# Nanobody mutations against a DUF1878 domain-containing protein

The target is a DUF1878 domain-containing protein from Bacillaceae: MEDIIKRLEMLEYHQQLLIQMVDKNRHEFDWLIIKNRLTKEETAEFFELCEELNKKYQEQKADGFVFHVPLFQEFEKRLHSKLDCKEVIAACIKQGLYKELMIQLYKNLSN

The starting nanobody, numbered sequentially along its chain: DVQLVESGGGVVQPGGSLRLSCVASGYILSFVLMGWYRQAPGKEREKVAHIFTGGVTSYADSAKGRFTISRDESKNTVYLQMNSLRPEDTAAYYCRAGARDTGPDYWGQGTLVTVSS

Co-folded model of the target and the binder:
């Protein structure tokens, strides 16, 4: 028990040091995962959401008409509460994850 | 262009194991997703497992606890370790790779898995 706790504390300390050493400009999405403490399972849920919406986007694009507002509304509704919608869309665009989809979702980021 | 070649299919008894391999070749691009799908006769192709960038995995309910997807990035190879096989797992198994940007998915030709009682 105590050995596990010491191990976790050491790993958290090493993680903090590594974060200070990383060039975050090419890892914007990965940084959001770390900063917001998403688990692998929560991250998988995000990627599966992106896959589902990307499939819908591609089908609409093939039909020649994209309903970007409904796509955004579904993304916003299903996005894990640990992630900010604007931040994650921007990070995915910068890191090249589902970029075409995220550009469509970006159109709805107004305040 | 990218080509996906599956191997490791075959005939196995219920409760047995198989390991499927999929080697990606051509101009190797960074993929957001590699995965395994299967199609039994008369049924639609269904997801079995995905592995995303960063090693994040997801499984269909039918595969959880029995199948393990993994990737060897040095060999551009994705694996599906299938344990505790059942007759219901009989299908053609297909490898899929999805590019980081929107584009066509890449699919292998498939490898047949038969679980005979």
């Amino acid at each position: 028990m105590e050995d596990i706790i010491k191990r976790l504390e050491m790993l958290e300390y090493h993680q903090q040091l590594l974060i200070q050493m990383v060039d975050k400009n090419r890892h914007e999405f990965d940084w959001l995962i770390i900063k917001n403490r998403l688990t692998k399972e929560e991250t998988a849920e995000f990627f599966e959401l992106c896959e589902e919406l990307n499939k819908k986007y591609q089908e609409q694009k093939a039909d020649g008409f994209v309903f970007h507002v409904p796509l955004f509304q579904e993304f916003e509704k299903r996005l894990h509460s640990k992630l900010d919608c604007k931040e994650v869309i921007a990070a995915c665009i910068k890191q090249g994850l589902y970029k075409e989809l995220m550009i469509q979702l970006y159109k709805n980021l107004s305040n | 262009d990218v080509q996906l070649v599956e191997s490791g299919g075959g005939v196995v008894q219920p409760g047995g194991s198989l390991r499927l391999s999929c080697v990606a070749s051509g101009y190797i691009l960074s993929f957001v997703l590699m995965g395994w799908y299967r199609q039994a006769p008369g049924k639609e192709r269904e997801k079995v497992a995905h592995i995303f960038t960063g090693g994040v995995t997801s499984y269909a309910d039918s595969a959880k606890g029995r199948f393990t997807i993994s990737r060897d990035e040095s060999k551009n190879t994705v694996y599906l370790q299938m344990n505790s096989l059942r007759p219901e797992d009989t299908a053609a198994y297909y490898c899929r790779a999805g590019a980081r940007d929107t584009g066509p998915d890449y699919w292998g030709q498939g490898t047949l898995v038969t679980v005979s009682s």

All structures and effects described here are computed, not measured by experiment.

Step 1. Problem: What happens when the binder's CDR2 takes two mutations, histidine 50 to tyrosine and valine 56 to glycine? Solution: The predicted effect is strongly negative, and the starting design stays. Originally, His50 hydrogen-bonds to the target's Glu48, while Val56 rests against the target's Thr43 and Ala44. The variant cannot be placed reliably on the target. Tyrosine may be too long for the hydrogen bond, and glycine has no side chain to pack, so either could be responsible.

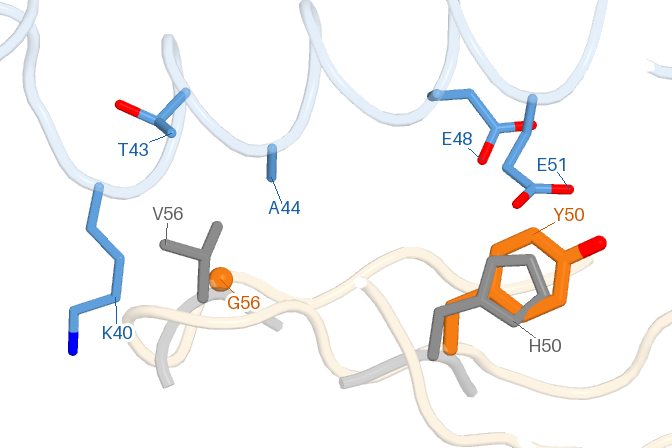
Histidine 50 to tyrosine and valine 56 to glycine near the target's Thr43, Ala44 and Glu48, with old side chains gray, new ones orange and target residues blue. In every panel, a dashed line is a polar contact in that particular model; the text counts only contacts that most of the models share.

Step 2. Problem: How does the binder fare with aspartate 101 to arginine and threonine 102 to serine, both in CDR3? Solution: The pair is predicted to be tolerated, with no real gain, and is not kept. Arg101 packs against the target's Gly96, which aspartate only grazes, but Ser102 gives up threonine's contact with the target's Glu100. Elsewhere, the binder's Ala99 gains the target's Tyr98, and its Phe52 loses the target's Glu51. These changes may cancel.

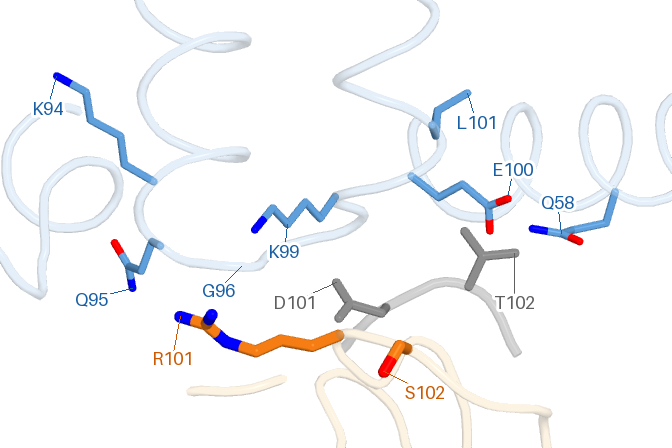
Aspartate 101 to arginine and threonine 102 to serine near the target's Gly96, Lys99 and Glu100.

Step 3. Problem: What follows from phenylalanine 52 to glycine and threonine 53 to leucine in CDR2? Solution: This variant is a much poorer predicted binder and is dropped. The ring of Phe52 lies against the target's helical residues Phe47, Glu48 and Glu51, and Thr53 also meets that Phe47. With the ring gone and a larger neighbor beside it, no dependable binding arrangement emerges.

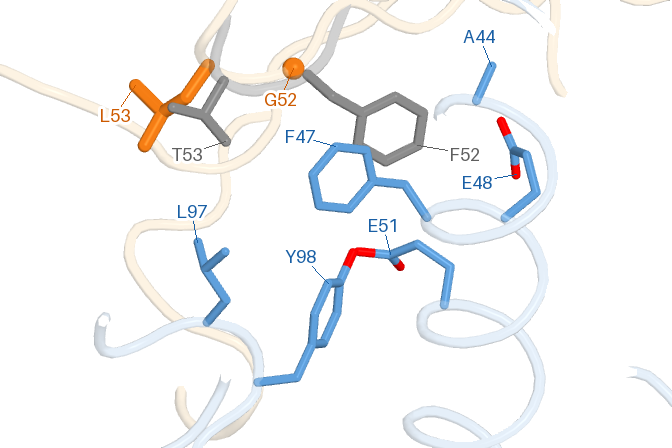
Phenylalanine 52 to glycine and threonine 53 to leucine, overlaid on the earlier pose near the target's Phe47, Glu48 and Glu51.

Step 4. Problem: What is the effect of leucine 33 to asparagine in CDR1 with phenylalanine 52 to asparagine? Solution: The mutations are predicted to be very damaging and are discarded. Both original side chains pack against the target's Glu51, and the variant has no trustworthy pose. Small polar amides are probably poor substitutes for the nonpolar surface that covers this helix.

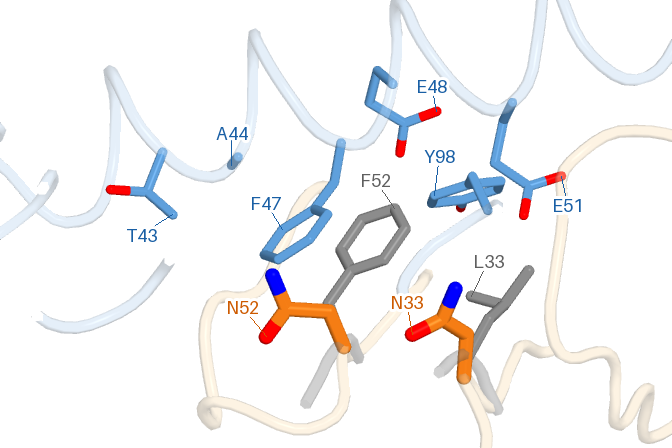
Leucine 33 to asparagine and phenylalanine 52 to asparagine, overlaid on the earlier pose near the target's Phe47, Glu48 and Glu51.

Step 5. Problem: What does phenylalanine 52 to valine do alone? Solution: It is predicted to diminish binding sharply, so phenylalanine stays. This single mutation is enough to leave the binder's placement uncertain. Valine is hydrophobic but short and branched, which suggests that spanning the target's Phe47, Glu48 and Glu51 takes the reach or flat face of a ring.

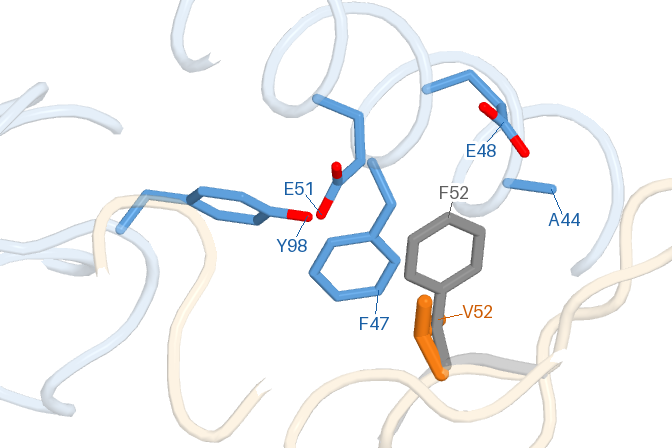
Phenylalanine 52 to valine, overlaid on the earlier pose near the target's Phe47, Glu48 and Glu51.

Step 6. Problem: What comes of threonine 53 to serine together with arginine 100 to threonine in CDR3? Solution: The predicted effect is negative, and neither is retained. Ser53 only brushes the target's Phe47, where threonine packs. Arg100 hydrogen-bonds to the backbone of the target's Gln95 and pairs backbones with its Tyr98, whereas Thr100 merely skims its Gly96. The binder's Phe52 also loses the target's Glu51. Both shorter side chains plausibly loosen the fit.

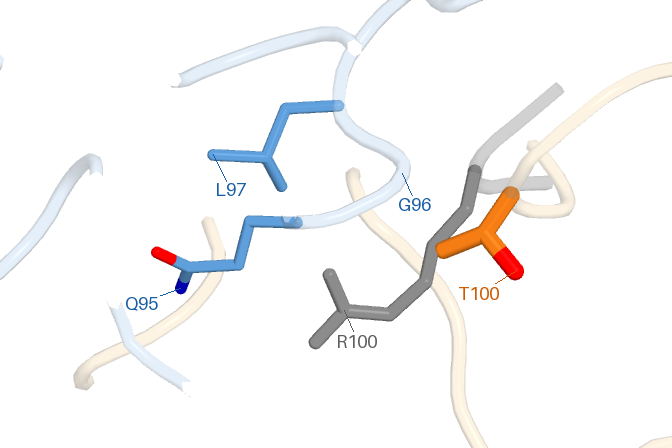
Arginine 100 to threonine beside the target's Gln95, Gly96 and Leu97.

Step 7. Problem: How do phenylalanine 52 to leucine and arginine 96 to leucine, in CDR3, affect the design? Solution: Together they are predicted to be very harmful and are set aside. Arg96 forms a salt bridge with the target's Glu51, which uncharged leucine cannot do, and the Phe52 ring is lost too. No reliable complex is found, and the two losses cannot be weighed separately.

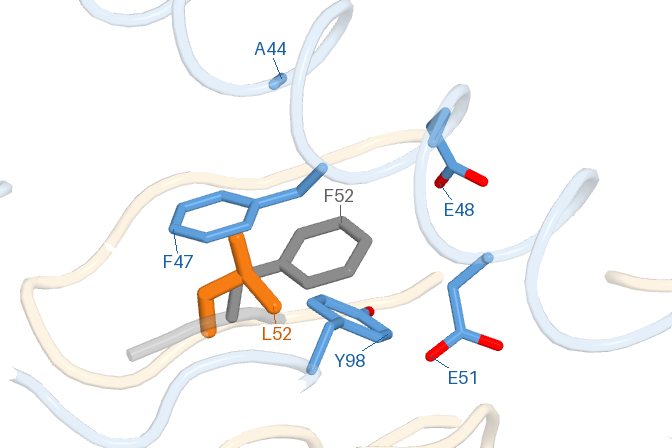
Phenylalanine 52 to leucine, overlaid on the earlier pose near the target's Phe47, Glu48 and Glu51.

Step 8. Problem: What results from serine 58 to asparagine in CDR2 and threonine 102 to valine? Solution: A far poorer predicted binder results, and the starting design stands. Ser58 packs against and hydrogen-bonds to the target's Glu48, while Thr102 leans on the target's Glu100. The variant finds no convincing position. Both mutations remove a hydroxyl beside an acidic residue, which may matter.

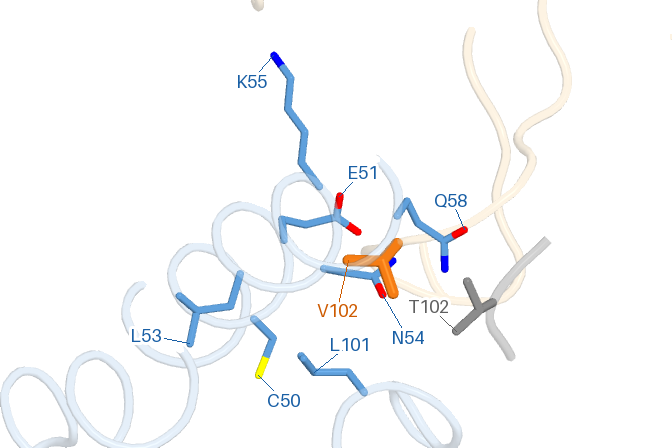
Threonine 102 to valine, overlaid on the earlier pose near the target's Asn54, Lys55 and Gln58.

Step 9. Problem: What if phenylalanine 52 to valine is combined with aspartate 101 to alanine? Solution: The combination is predicted to be highly damaging and is not adopted. Asp101 only grazes the target's Gly96 and Lys99, and the variant's placement is unresolved. Since Val52 alone has that effect, little can be learned about alanine, except that it offers no rescue.

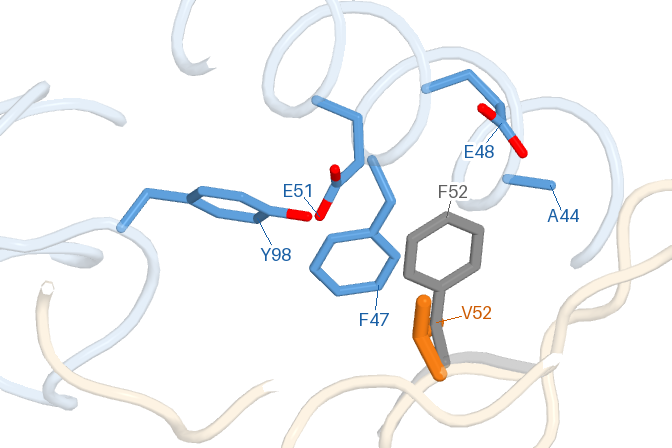
Phenylalanine 52 to valine, overlaid on the earlier pose near the target's Ala44, Phe47 and Glu48.

Step 10. Problem: How does the binder respond to valine 56 to histidine? Solution: The mutation is predicted to diminish binding greatly, so valine remains. Val56 fits against the target's Thr43 and Ala44, whereas the histidine variant yields no credible pose. This patch of small residues seems to suit a compact nonpolar side chain better than a bulkier polar ring.

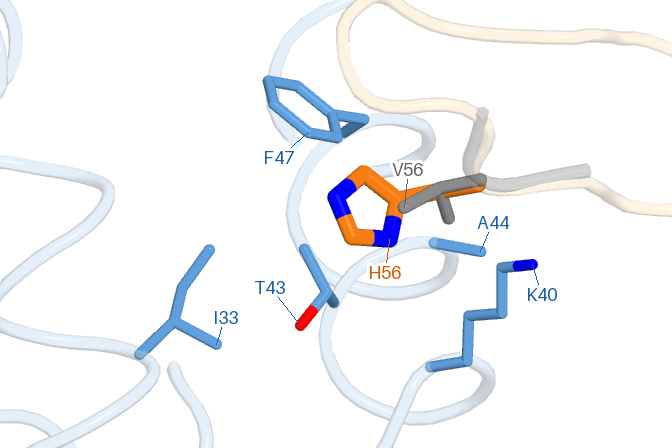
Valine 56 to histidine near the target's Thr43, Ala44 and Phe47.

Step 11. Problem: What do phenylalanine 52 to proline and threonine 57 to proline do to CDR2? Solution: Their predicted effect is severely negative, and both are dropped. Thr57 has only a glancing contact with the target's Ala44, but the Phe52 ring again disappears, as does any dependable pose. Proline also restricts the backbone and lacks an amide hydrogen, so the loop may be distorted.

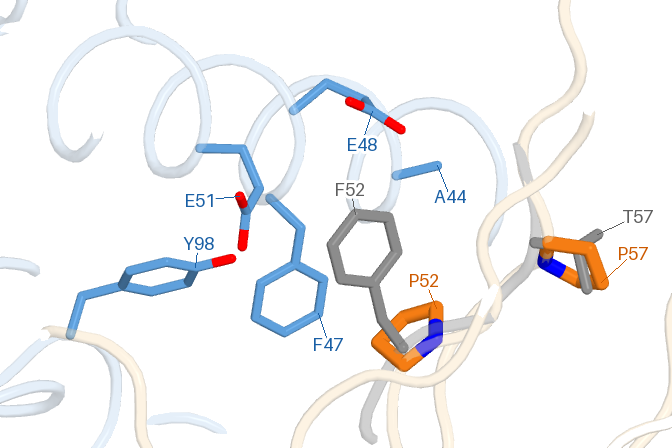
Phenylalanine 52 to proline and threonine 57 to proline, overlaid on the earlier pose near the target's Ala44, Phe47 and Glu48.

Step 12. Problem: What is the effect of valine 32 to isoleucine in CDR1? Solution: It is predicted to be advantageous, and the variant becomes the best design so far. Both side chains pack against Leu97 and Tyr98 in a target loop. Isoleucine's extra carbon may fill this hydrophobic spot more snugly, although no new contact appears and the binder's Phe52 loses the target's Glu51.

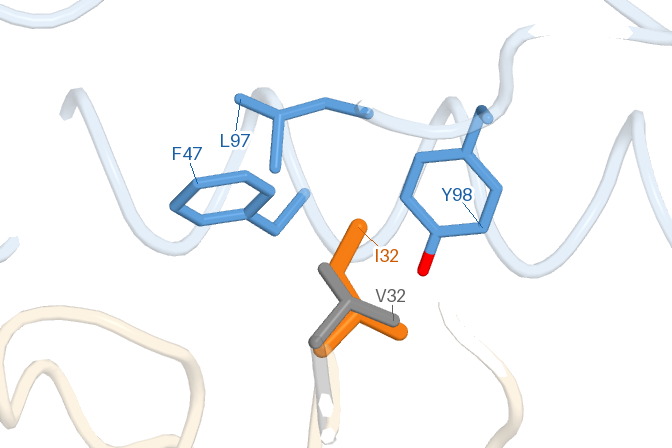
Valine 32 to isoleucine near the target's Phe47, Leu97 and Tyr98.

Step 13. Problem: With Ile32 in place, what follows from glycine 55 to tryptophan and serine 58 to valine in CDR2? Solution: The pair is predicted to be very harmful and is not kept. Trp55 gains a backbone hydrogen bond to the target's Lys40, which glycine hardly reaches. Val58 packs on the target's Ala44 and Glu48 but forfeits serine's hydrogen bond to the latter. Covering a carboxylate without bonding to it may be costly, as may losing glycine's flexibility.

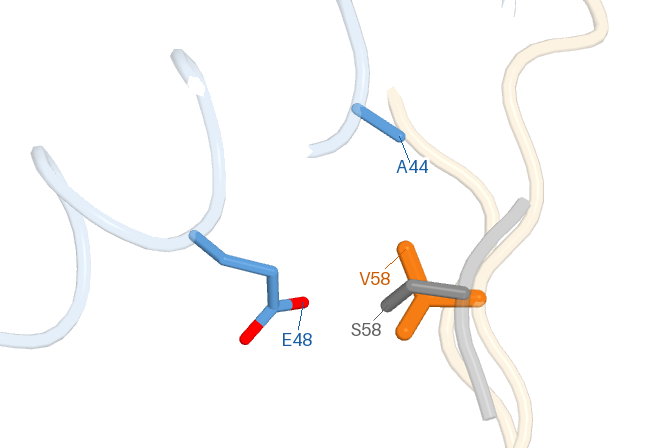
Serine 58 to valine beside the target's Ala44 and Glu48.

Step 14. Problem: How does the design fare with proline 104 to valine and aspartate 105 to threonine in CDR3? Solution: These mutations are predicted to boost binding, and both join Ile32 in the best design so far. Neither original residue holds a steady contact, and afterward Val104 only brushes the target's Gln58. The gains lie elsewhere: the binder's Ile32 reaches the target's Phe47, and its Arg100 and Asp101 hydrogen-bond to the backbones of the target's Gln95 and Lys99, respectively. The benefit is probably indirect, through the shape of CDR3.

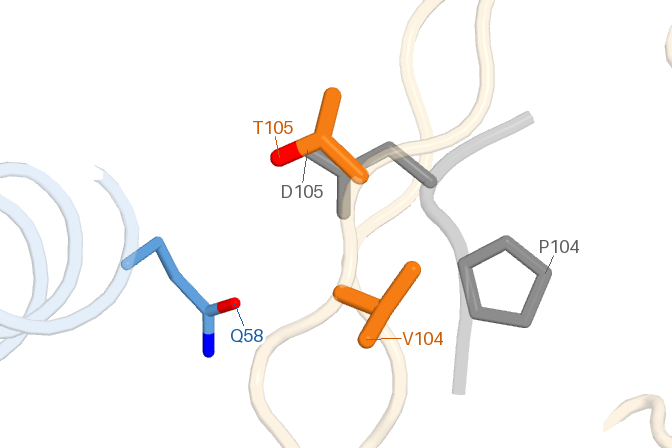
Proline 104 to valine and aspartate 105 to threonine near the target's Gln58.

Step 15. Problem: What happens with isoleucine 32 to phenylalanine and arginine 96 to lysine? Solution: The variant is a poorer predicted binder and is left behind. Phe32 still meets the target's Phe47, Leu97 and Tyr98, and Lys96 keeps the salt bridge to its Glu51, but the binder shifts. Despite new contacts at binder positions 50, 52 and 54, Thr53, Val56 and Arg100 lose the target's Phe47, Thr43 and Gln95, respectively. The larger ring or the altered charged group may force this move.

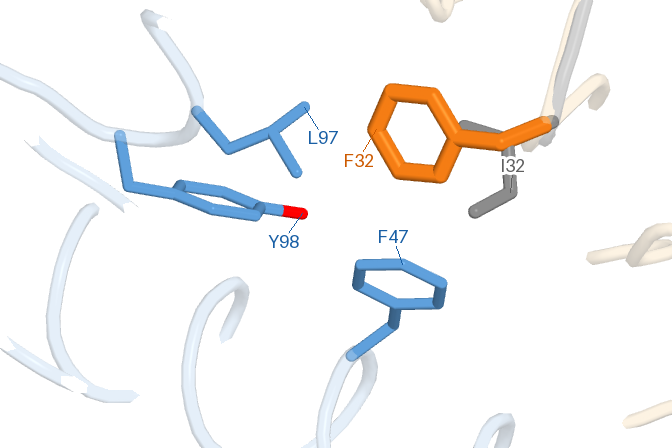
Isoleucine 32 to phenylalanine near the target's Phe47, Leu97 and Tyr98, with the old binder overlaid on the new pose.

Step 16. Problem: What comes of glycine 55 to tyrosine with glycine 103 to tryptophan in CDR3? Solution: They are predicted to be severely damaging, so both glycines stay. Tyr55, like glycine, scarcely meets the target's Lys40. Trp103 trades a backbone hydrogen bond to the target's Asn54 for packing and a hydrogen bond with its Gln58. The binder's Phe52 regains the target's Glu51, but Ile32 loses the target's Phe47, and Arg100 and Asp101 lose backbone bonds to its Tyr98 and Lys99. The added bulk may displace CDR3.

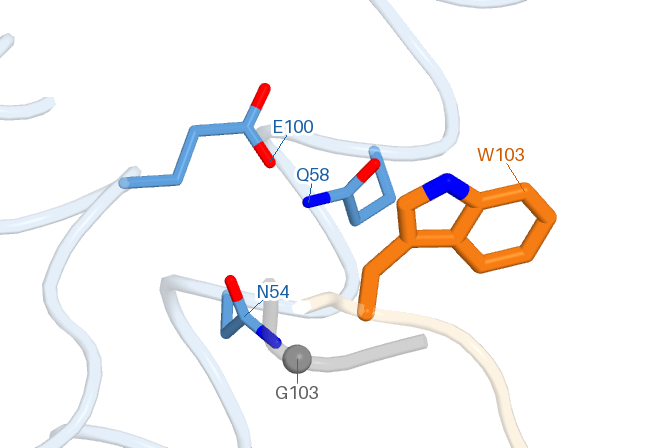
Glycine 103 to tryptophan near the target's Asn54, Gln58 and Glu100.

Step 17. Problem: What is the effect of aspartate 101 to glycine and valine 104 to proline? Solution: The predicted effect is strongly negative, and neither is carried forward. Asp101 now pairs backbones with the target's Lys99 and Glu100 and packs on that lysine, whereas Gly101 only skims the loop. Pro104 loses valine's faint contact with the target's Gln58. The binder's Phe52 regains the target's Glu51, but Arg100 and Gly103 lose backbone bonds to the target's Tyr98 and Asn54. This again suggests that CDR3's shape matters.

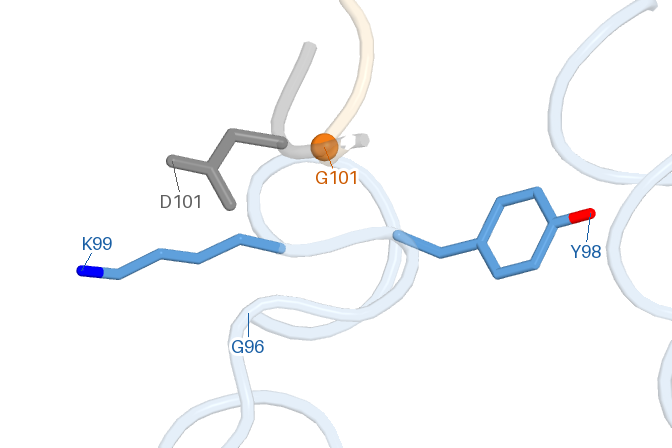
Aspartate 101 to glycine near the target's Gly96, Tyr98 and Lys99.

Step 18. Problem: How do isoleucine 32 to valine and glycine 98 to serine, in CDR3, change the design? Solution: Together they are predicted to be helpful, giving a new best design so far. Val32 keeps the target's Tyr98 but loses its Phe47 and Leu97. Ser98 hydrogen-bonds to the target's Glu51, where glycine has no steady contact, and the binder's Arg96 now packs on that glutamate too. Since isoleucine outperforms valine in step 12, serine is the likelier source of the gain, though it is not tested alone.

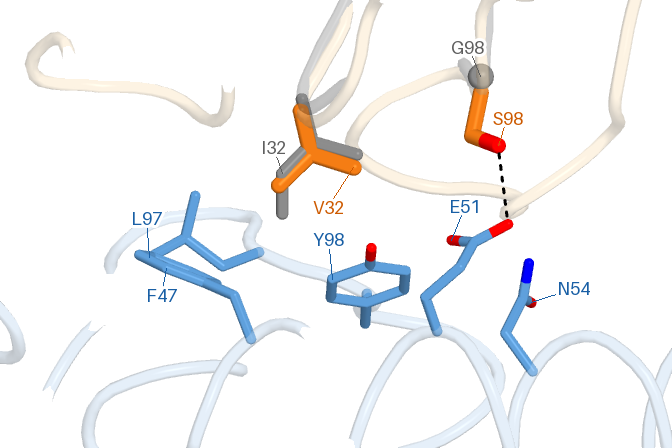
Isoleucine 32 to valine and glycine 98 to serine near the target's Phe47, Glu51, Leu97 and Tyr98.

Step 19. Problem: What follows from glycine 55 to asparagine and aspartate 101 to arginine? Solution: The pair is predicted to diminish binding markedly and is discarded. Asn55 loses glycine's slight contact with the target's Lys40. Arg101 abandons the target's Lys99 and Glu100 to lie against its His27, near the like charge of its Arg26. The binder shifts, gaining contacts at positions 50, 52 and 54 while losing some at 32, 53 and 56. Arg101 is tolerated in step 2, so the harm may depend on Asn55 or the altered CDR3.

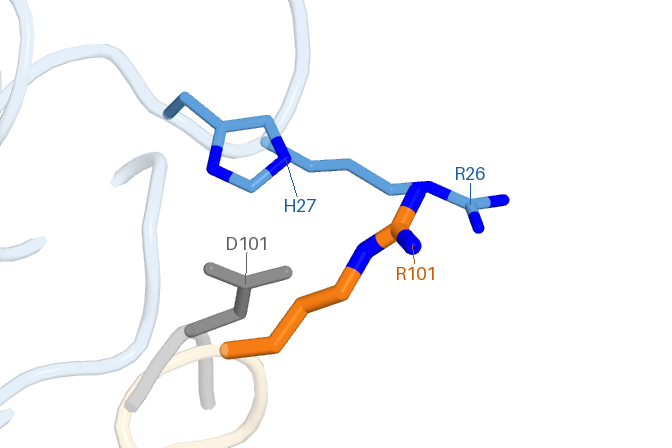
Aspartate 101 to arginine near the target's Arg26 and His27, with the old binder overlaid on the new pose.

The best design overall comes from step 18. It carries glycine 98 to serine, proline 104 to valine and aspartate 105 to threonine, with position 32 back at valine. It is a far better predicted binder than the start, and its interface is modelled with confidence.

Its sequence is: DVQLVESGGGVVQPGGSLRLSCVASGYILSFVLMGWYRQAPGKEREKVAHIFTGGVTSYADSAKGRFTISRDESKNTVYLQMNSLRPEDTAAYYCRASARDTGVTYWGQGTLVTVSS

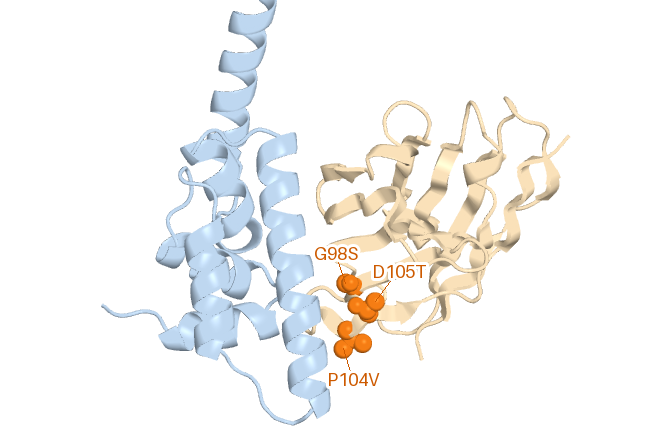
The whole final complex, with the target pale blue, the binder pale orange and side chains that differ from the start as orange spheres.

Against the target's helix, the predictions favor an aromatic ring at binder position 52, flanked by Leu33, Thr53 and a compact, nonpolar Val56. They also favor positive charges and hydrogen-bond donors around two target glutamates: the binder's framework Lys47, His50 and Ser58 for Glu48, and its Arg96 and Ser98 for Glu51.

Against the target's loop, they favor a modest aliphatic side chain at binder position 32 and a CDR3 shaped for backbone hydrogen bonds. The binder's Arg100 and Asp101 hold the target's Gln95 to Glu100 stretch, while Thr102 and Gly103 reach its Gln58 and Asn54, apparently supported by the Val104 and Thr105 pair.

The clearest things to avoid, by prediction, are losing the binder's Phe52 ring and putting histidine at 56. Replacing its Gly55, Ser58 or Gly103, or shortening Arg100, also looks unfavorable, although those mutations are only tested in pairs.